Mutations in a nanobody designed against a Piscinibacter copper-binding protein

The target was a copper-binding protein from Piscinibacter, with the sequence: MKRRLLLQSLGTAVAATAMSAGMAEPLPSDPLRGEIVKIDPERGTVELQHEPIPYLRLPGKRTVFRYHHPTVVLRVKAGDRVIFRADRFDGALVVTGPMIPLPR

The starting nanobody, numbered sequentially along its chain, was: QVQLQESGGGLVQAGGSLRLSCTYSGQGVIVWGVGWFRQAPGKERETVATINLFVGSTQYADAVKGRFTISRDNAKDTVYLEMNSLKPEDTAVYYCASESFDLRTGLGYNWGQGTQVTVSS

A model of the two together, with the target as the first chain:
Amino acid sequence: MKRRLLLQSLGTAVAATAMSAGMAEPLPSDPLRGEIVKIDPERGTVELQHEPIPYLRLPGKRTVFRYHHPTVVLRVKAGDRVIFRADRFDGALVVTGPMIPLPR
Amino acid sequence: QVQLQESGGGLVQAGGSLRLSCTYSGQGVIVWGVGWFRQAPGKERETVATINLFVGSTQYADAVKGRFTISRDNAKDTVYLEMNSLKPEDTAVYYCASESFDLRTGLGYNWGQGTQVTVSS
Repeated sequence: MKRRLLLQSLGTAVAATAMSAGMAEPLPSDPLRGEIVKIDPERGTVELQHEPIPYLRLPGKRTVFRYHHPTVVLRVKAGDRVIFRADRFDGALVVTGPMIPLPR
Repeated sequence: QVQLQESGGGLVQAGGSLRLSCTYSGQGVIVWGVGWFRQAPGKERETVATINLFVGSTQYADAVKGRFTISRDNAKDTVYLEMNSLKPEDTAVYYCASESFDLRTGLGYNWGQGTQVTVSS
């Protein structure tokens, strides 16, 4: 199953039933969690301390992700705990949607 | 808030083709995900196809792979669903939906009103 199905549950029973790649529910049922270590806007990268991500074959540690759209980091800063989405494209790890800060 | 308008539905013979359009608009928001969903009478709404507008990736339900294509025209704020080799089983109301990001309030989700697709045998 592709974990990233956009809006895969925008059903009538729940307005937030999800579409995988931009689902009615904001994030997949198992959102990725991490803490931002560093954002490098010039290179378009964000370094995250995160829990293991098996579908990307990443152990829980610090990983540098790329992002293609500046909106990905607009509401977050270094030190924030975040919910994010990521996938692999051509061997590169990419944050694929806006990161959402968690309350501290 | 994002507003969505579907168009292009109708009645078509089995084996035929239709192209659905979803035009989205809204002040102060960035639409980053769009998808097509369908609901046949007495059934739950199901995902048909999705596109991530940040990276360009697409996904399709198994039942439509090879027959349907989702695409975008960012200049027109429009996402399309090209449906080929249509079957009676594709008969449903088709909805587009968006995931958007508002700089002030965060993530938002919006649905269109739906457009009927009827495939006759």

Binding was never measured, and all structures and outcomes described here were computed predictions.

The first design changed W to Y at binder position 32 in CDR1, where tryptophan lay against target R85, G97 and P98. The variant was predicted to be a worse binder than the starting nanobody, which remained the working design. The pose shifted, and tyrosine kept G97 and P98 but lost R85, suggesting that the larger ring was needed to span this patch.

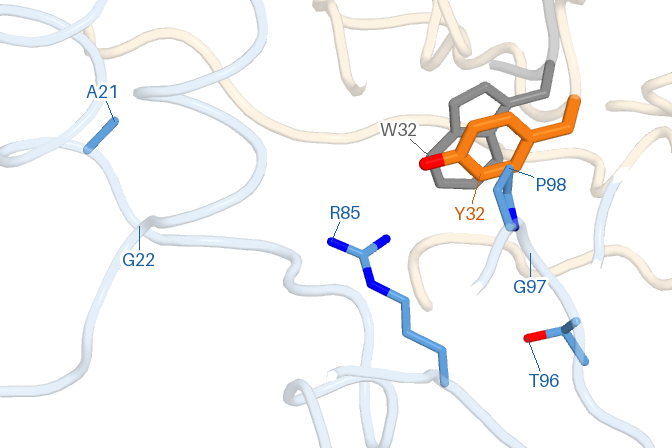
W to Y at position 32 near target R85, G97 and P98, with the old side chain gray, the new one orange and target residues blue. Only one of the repeated predictions is pictured each time, with dashes for its possible hydrogen bonds; the text counts only contacts that most of the models share.

The second design changed L to R at position 103 in CDR3, where leucine contacted target L74. Versus the working design, it was predicted to be much the weaker binder. It could not be placed reliably on the target, perhaps because it brought a positive charge close to target R75.

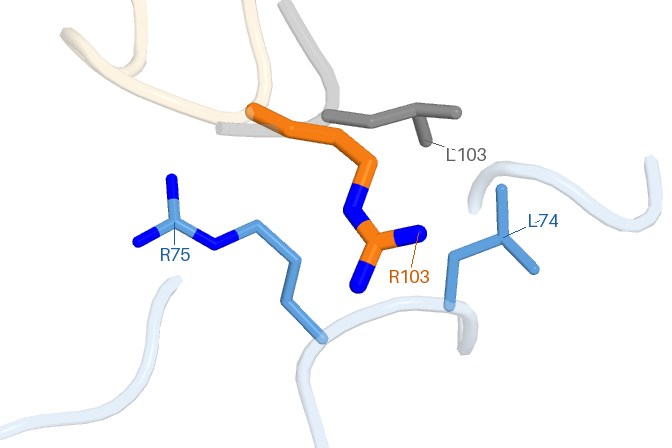
L to R at position 103, overlaid on the earlier pose beside target L74 and R75.

The next design combined S to T at position 98, which had no stable target contact, with L to Q at position 103, beside target L74. The pair was predicted to enhance affinity and entered the working design. In a shifted pose, binder T98 grazed target P26, while Q103 kept the L74 contact and gained a backbone hydrogen bond with target R75. Neutral glutamine may have suited this site better than arginine, although neither mutation was tested alone.

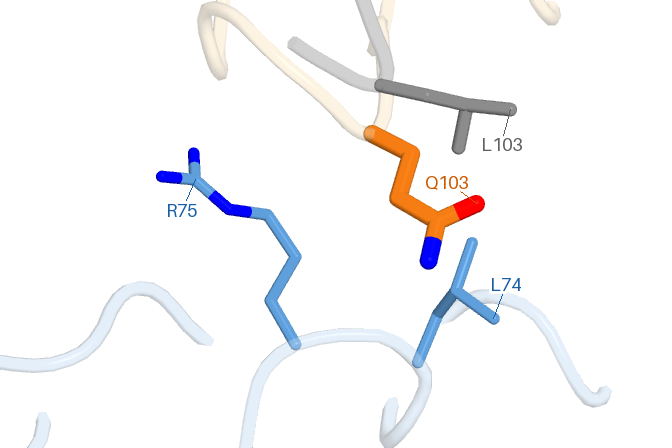
L to Q at position 103, with target L74 and R75.

In CDR2, S to I at position 57 replaced a serine resting against target F89. In predicted terms, this was a setback. Isoleucine still met F89, but the pose moved, separating binder V55 from F89 and binder E99 from target L27. The branched side chain may have crowded its neighbour.

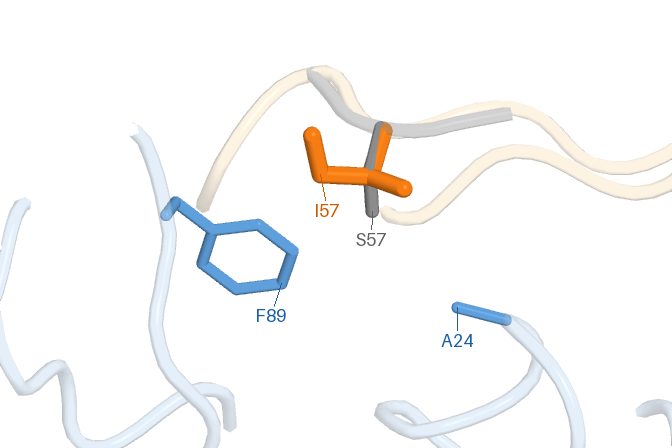
S to I at position 57 near target A24 and F89, with the old binder overlaid on the new pose.

Another design paired G to M at position 33 with F to T at position 54. The glycine had grazed target L27, and the CDR2 phenylalanine had nestled among target H69, T71, V72, G97 and P98. As modelled, the variant performed far worse than the working design. No dependable pose emerged. Loss of the aromatic ring was a plausible cause, though the two effects could not be separated.

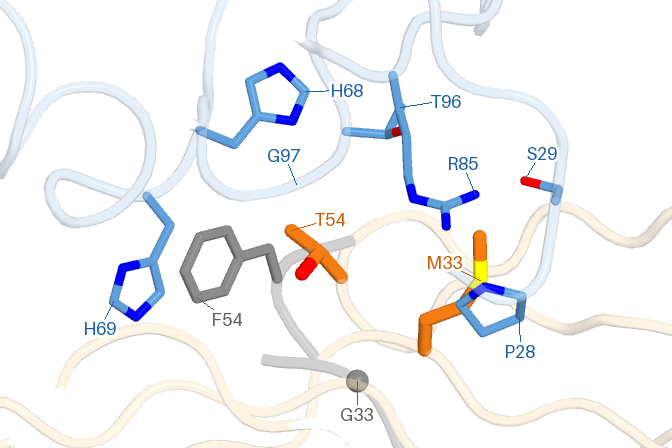
F to T at position 54 and G to M at position 33, with target residues including H69, R85 and G97.

The mutation A to G at position 97, at the base of CDR3, removed a methyl group from a residue touching target P26. It was computed to be about neutral for binding and was not kept. Glycine made no stable contact, and the shifted binder lost the contacts of I30 with target T71 and E99 with target L27. These losses did not explain the unchanged outcome.

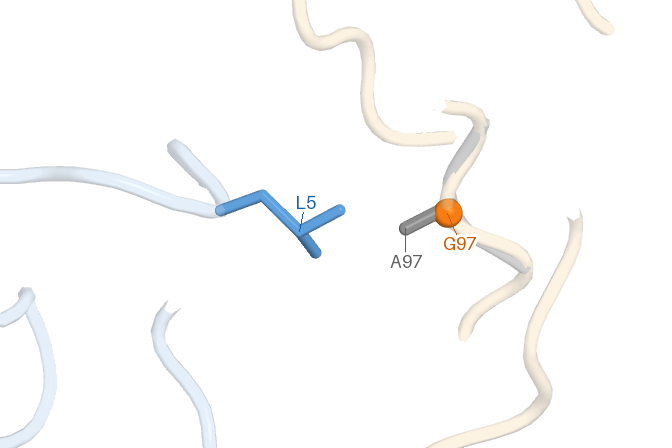
A to G at position 97 near target L5, with the old binder overlaid on the new pose.

Next, W to Y at position 32 was combined with Q to L at position 103. The tryptophan had covered target R85, G97 and P98, and the glutamine had engaged target L74 and R75. The variant was predicted to be a worse binder than the working design. The R85 contact and the hydrogen bond to R75 both disappeared, and a new contact between binder T50 and target L27 apparently did not compensate.

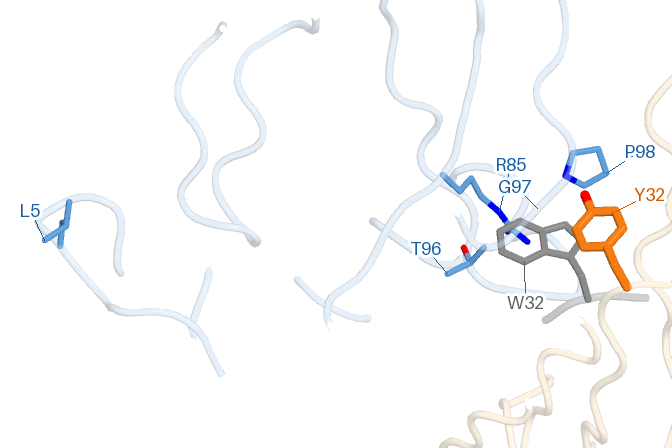
W to Y at position 32, with target R85, T96, G97 and P98.

In CDR3, G to Q at position 106 replaced a glycine that lightly brushed target R75. Versus the working design, this variant was expected to be the weaker binder. Glutamine found no lasting partner, and as the pose moved, binder F54 lost target T71 and binder F101 lost target I100. The loop may have depended on the small size or flexibility of glycine.

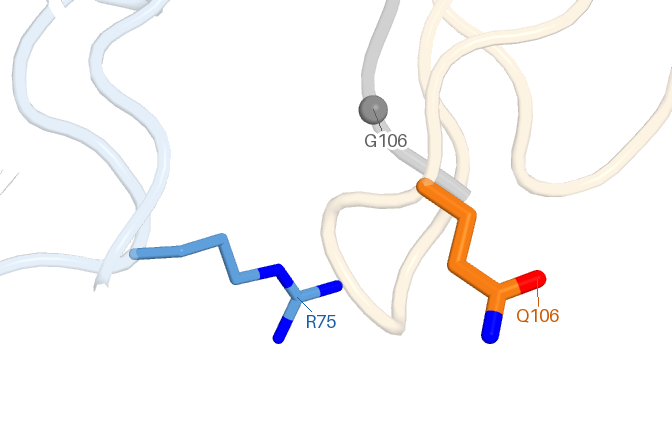
G to Q at position 106, with target R75.

The following design joined G to M at position 33, marginally in contact with target L27, and A to I at position 97, against target P26. The pair was predicted to be roughly affinity-neutral and was not retained. Binder M33, I97 and Y109 all reached target L10, and I97 also met target L6, while binder E99 lost L27. The new hydrophobic contacts may merely have offset the cost of rearrangement.

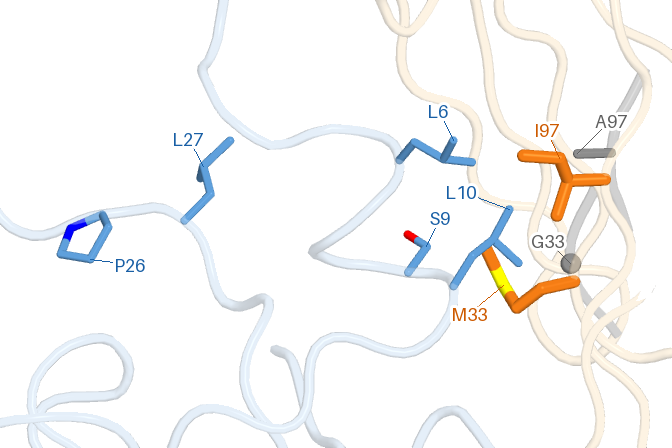
A to I at position 97 and G to M at position 33, with target L6, L10, P26 and L27.

Within CDR3, D to E at position 102 was made together with Y to F at position 109. The aspartate had skimmed target R75, and the tyrosine had lain against target E25 and P26. The predicted result was a large setback. Although both mutations were conservative, no reliable pose was found, leaving no contacts to explain the loss.

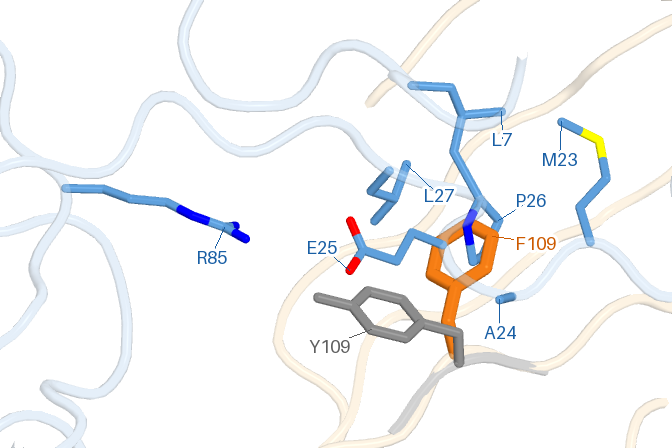
Y to F at position 109, overlaid on the earlier pose near target E25, P26 and L27.

A further design changed I to T at position 30 and F to M at position 101. Both original residues had touched target T71, and the phenylalanine also reached target L74, R75, P98 and I100. As modelled, the variant performed better than the working design and replaced it. Binder T30 stayed against T71 and added a hydrogen bond to it, M101 kept T71, R75 and P98, and binder R104 gained a backbone hydrogen bond with R75. The new polar bonds probably outweighed the lost packing, but the credit belonged to the pair.

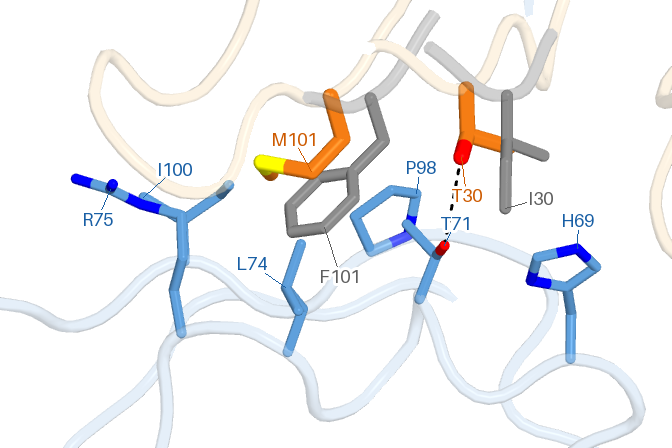
F to M at position 101 and I to T at position 30, with target T71, L74, R75, P98 and I100.

The mutation G to E at position 106 then replaced the glycine at the edge of target R75. It was computed to be a large loss for binding. Despite the chance of pairing opposite charges, the binder had no well-defined placement. As with glutamine, the loop seemed unable to accommodate a long side chain here.

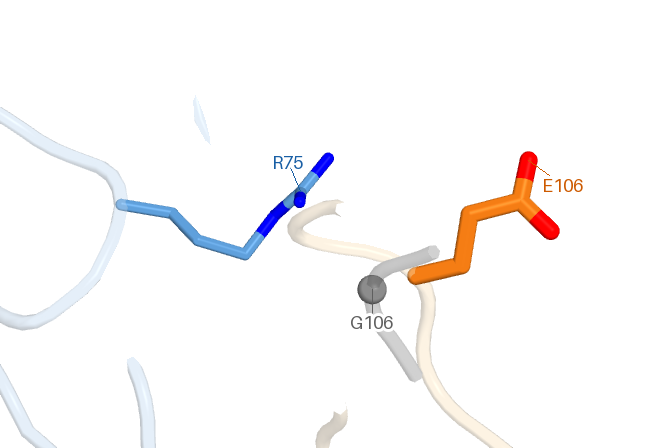
G to E at position 106, overlaid on the earlier pose beside target R75.

The next design changed Y to K at position 109, where the tyrosine by then had no persistent target contact. The variant was predicted to be a better binder and became the working design. In a shifted pose, lysine only grazed target Q8 and S9. A flexible, charged side chain may have suited these polar neighbours, but such faint contacts explained little.

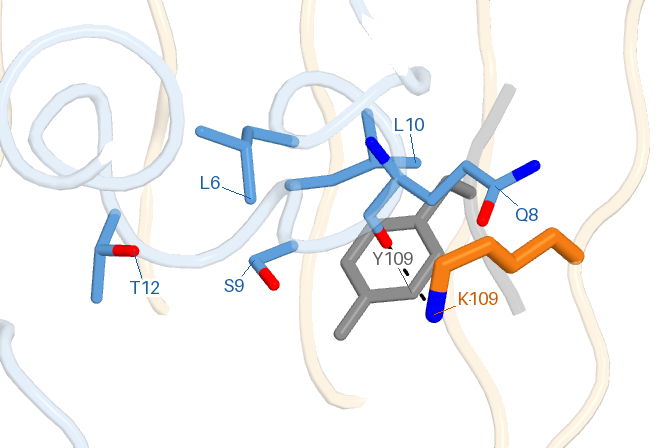
Y to K at position 109, with target Q8, S9 and L10.

Another design combined F to L at position 54 with T to P at position 105. The phenylalanine had contacted target H69, T71, V72, G97 and P98, while the threonine just reached target R75. Versus the working design, the variant was expected to be much the weaker binder. No trustworthy pose resulted. Leucine may have underfilled the aromatic site, or proline may have distorted CDR3.

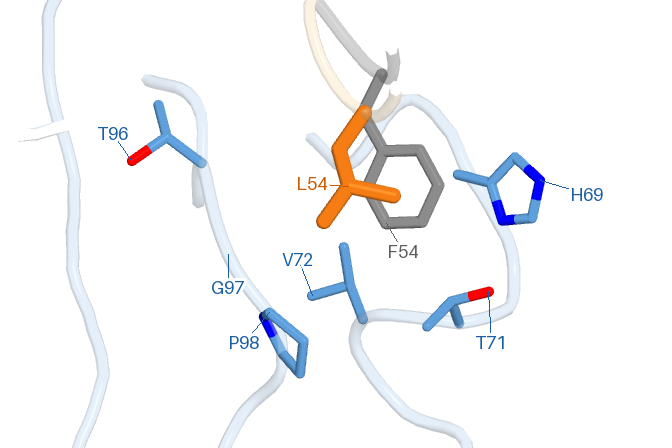
F to L at position 54, with target H69, T71, V72, G97 and P98.

The single mutation F to K at position 54 replaced the same ring on the same target patch. It was predicted to reduce affinity sharply. The binder could not be positioned with confidence, and here position 54 alone was responsible. Together with the threonine and leucine designs, this suggested that the patch needed a broad, nonpolar ring.

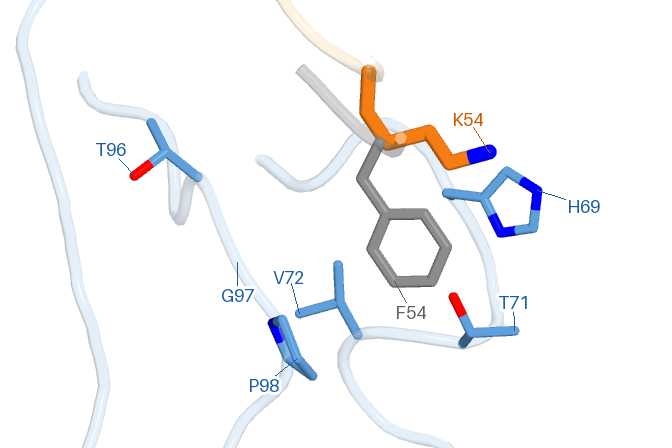
F to K at position 54, with target H69, T71, V72, G97 and P98.

In CDR1, G to H at position 33 replaced a glycine that now lightly touched target L10. The prediction amounted to a roughly neutral change, and it was not adopted. The pose shifted and histidine only brushed target M1, consistent with a position that contributed little.

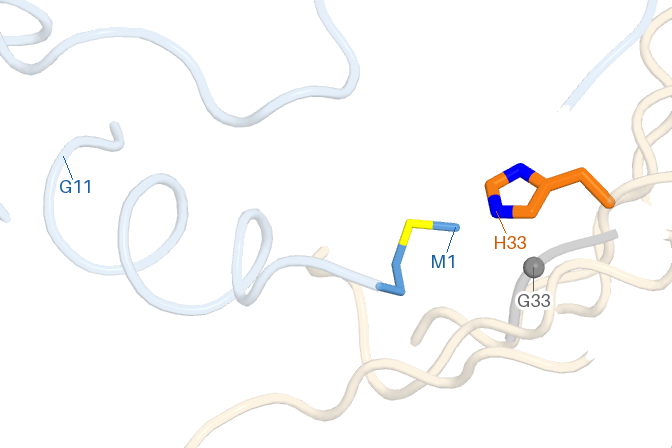
G to H at position 33, with target M1 and G11.

The best design overall carried I to T at position 30, S to T at 98, F to M at 101, L to Q at 103 and Y to K at 109. It was predicted to bind far better than the starting nanobody, with moderate confidence in its interface. Its sequence was: QVQLQESGGGLVQAGGSLRLSCTYSGQGVTVWGVGWFRQAPGKERETVATINLFVGSTQYADAVKGRFTISRDNAKDTVYLEMNSLKPEDTAVYYCATESMDQRTGLGKNWGQGTQVTVSS

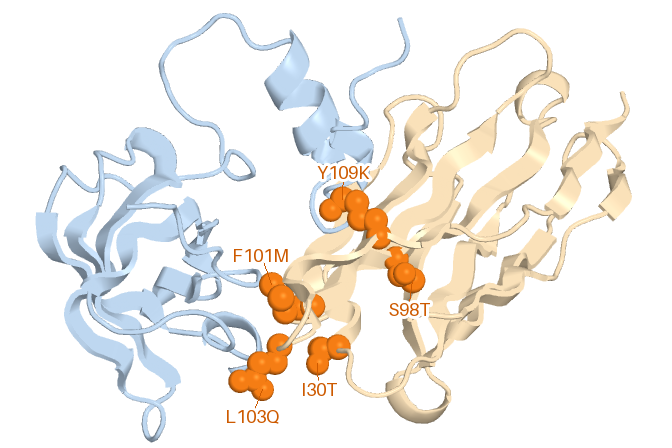
The final complex, with the target pale blue, the binder pale orange and the side chains that differ from the start as orange spheres.

The predictions favored an aromatic core, with binder F54 against target H69, T71, V72, G97 and P98, and binder W32 sharing the last two. Beside it, binder N52 hydrogen-bonded to the backbone of target T96, while V55 and a small S57 met target F89. Nonpolar M101 lay on target T71, R75 and P98, L107 on target I100, and binder F37 and T50 on target L10. Around this core, the predictions favored neutral polar side chains, with T30 bonding to target T71 and Q103 joining R104 in backbone hydrogen bonds with target R75. They also preferred glycine at binder position 106 and lysine over tyrosine at 109. They disfavored removing the ring at 54, shrinking it at 32, isoleucine at 57, arginine at 103, long side chains at 106, and glutamate at 102 combined with phenylalanine at 109.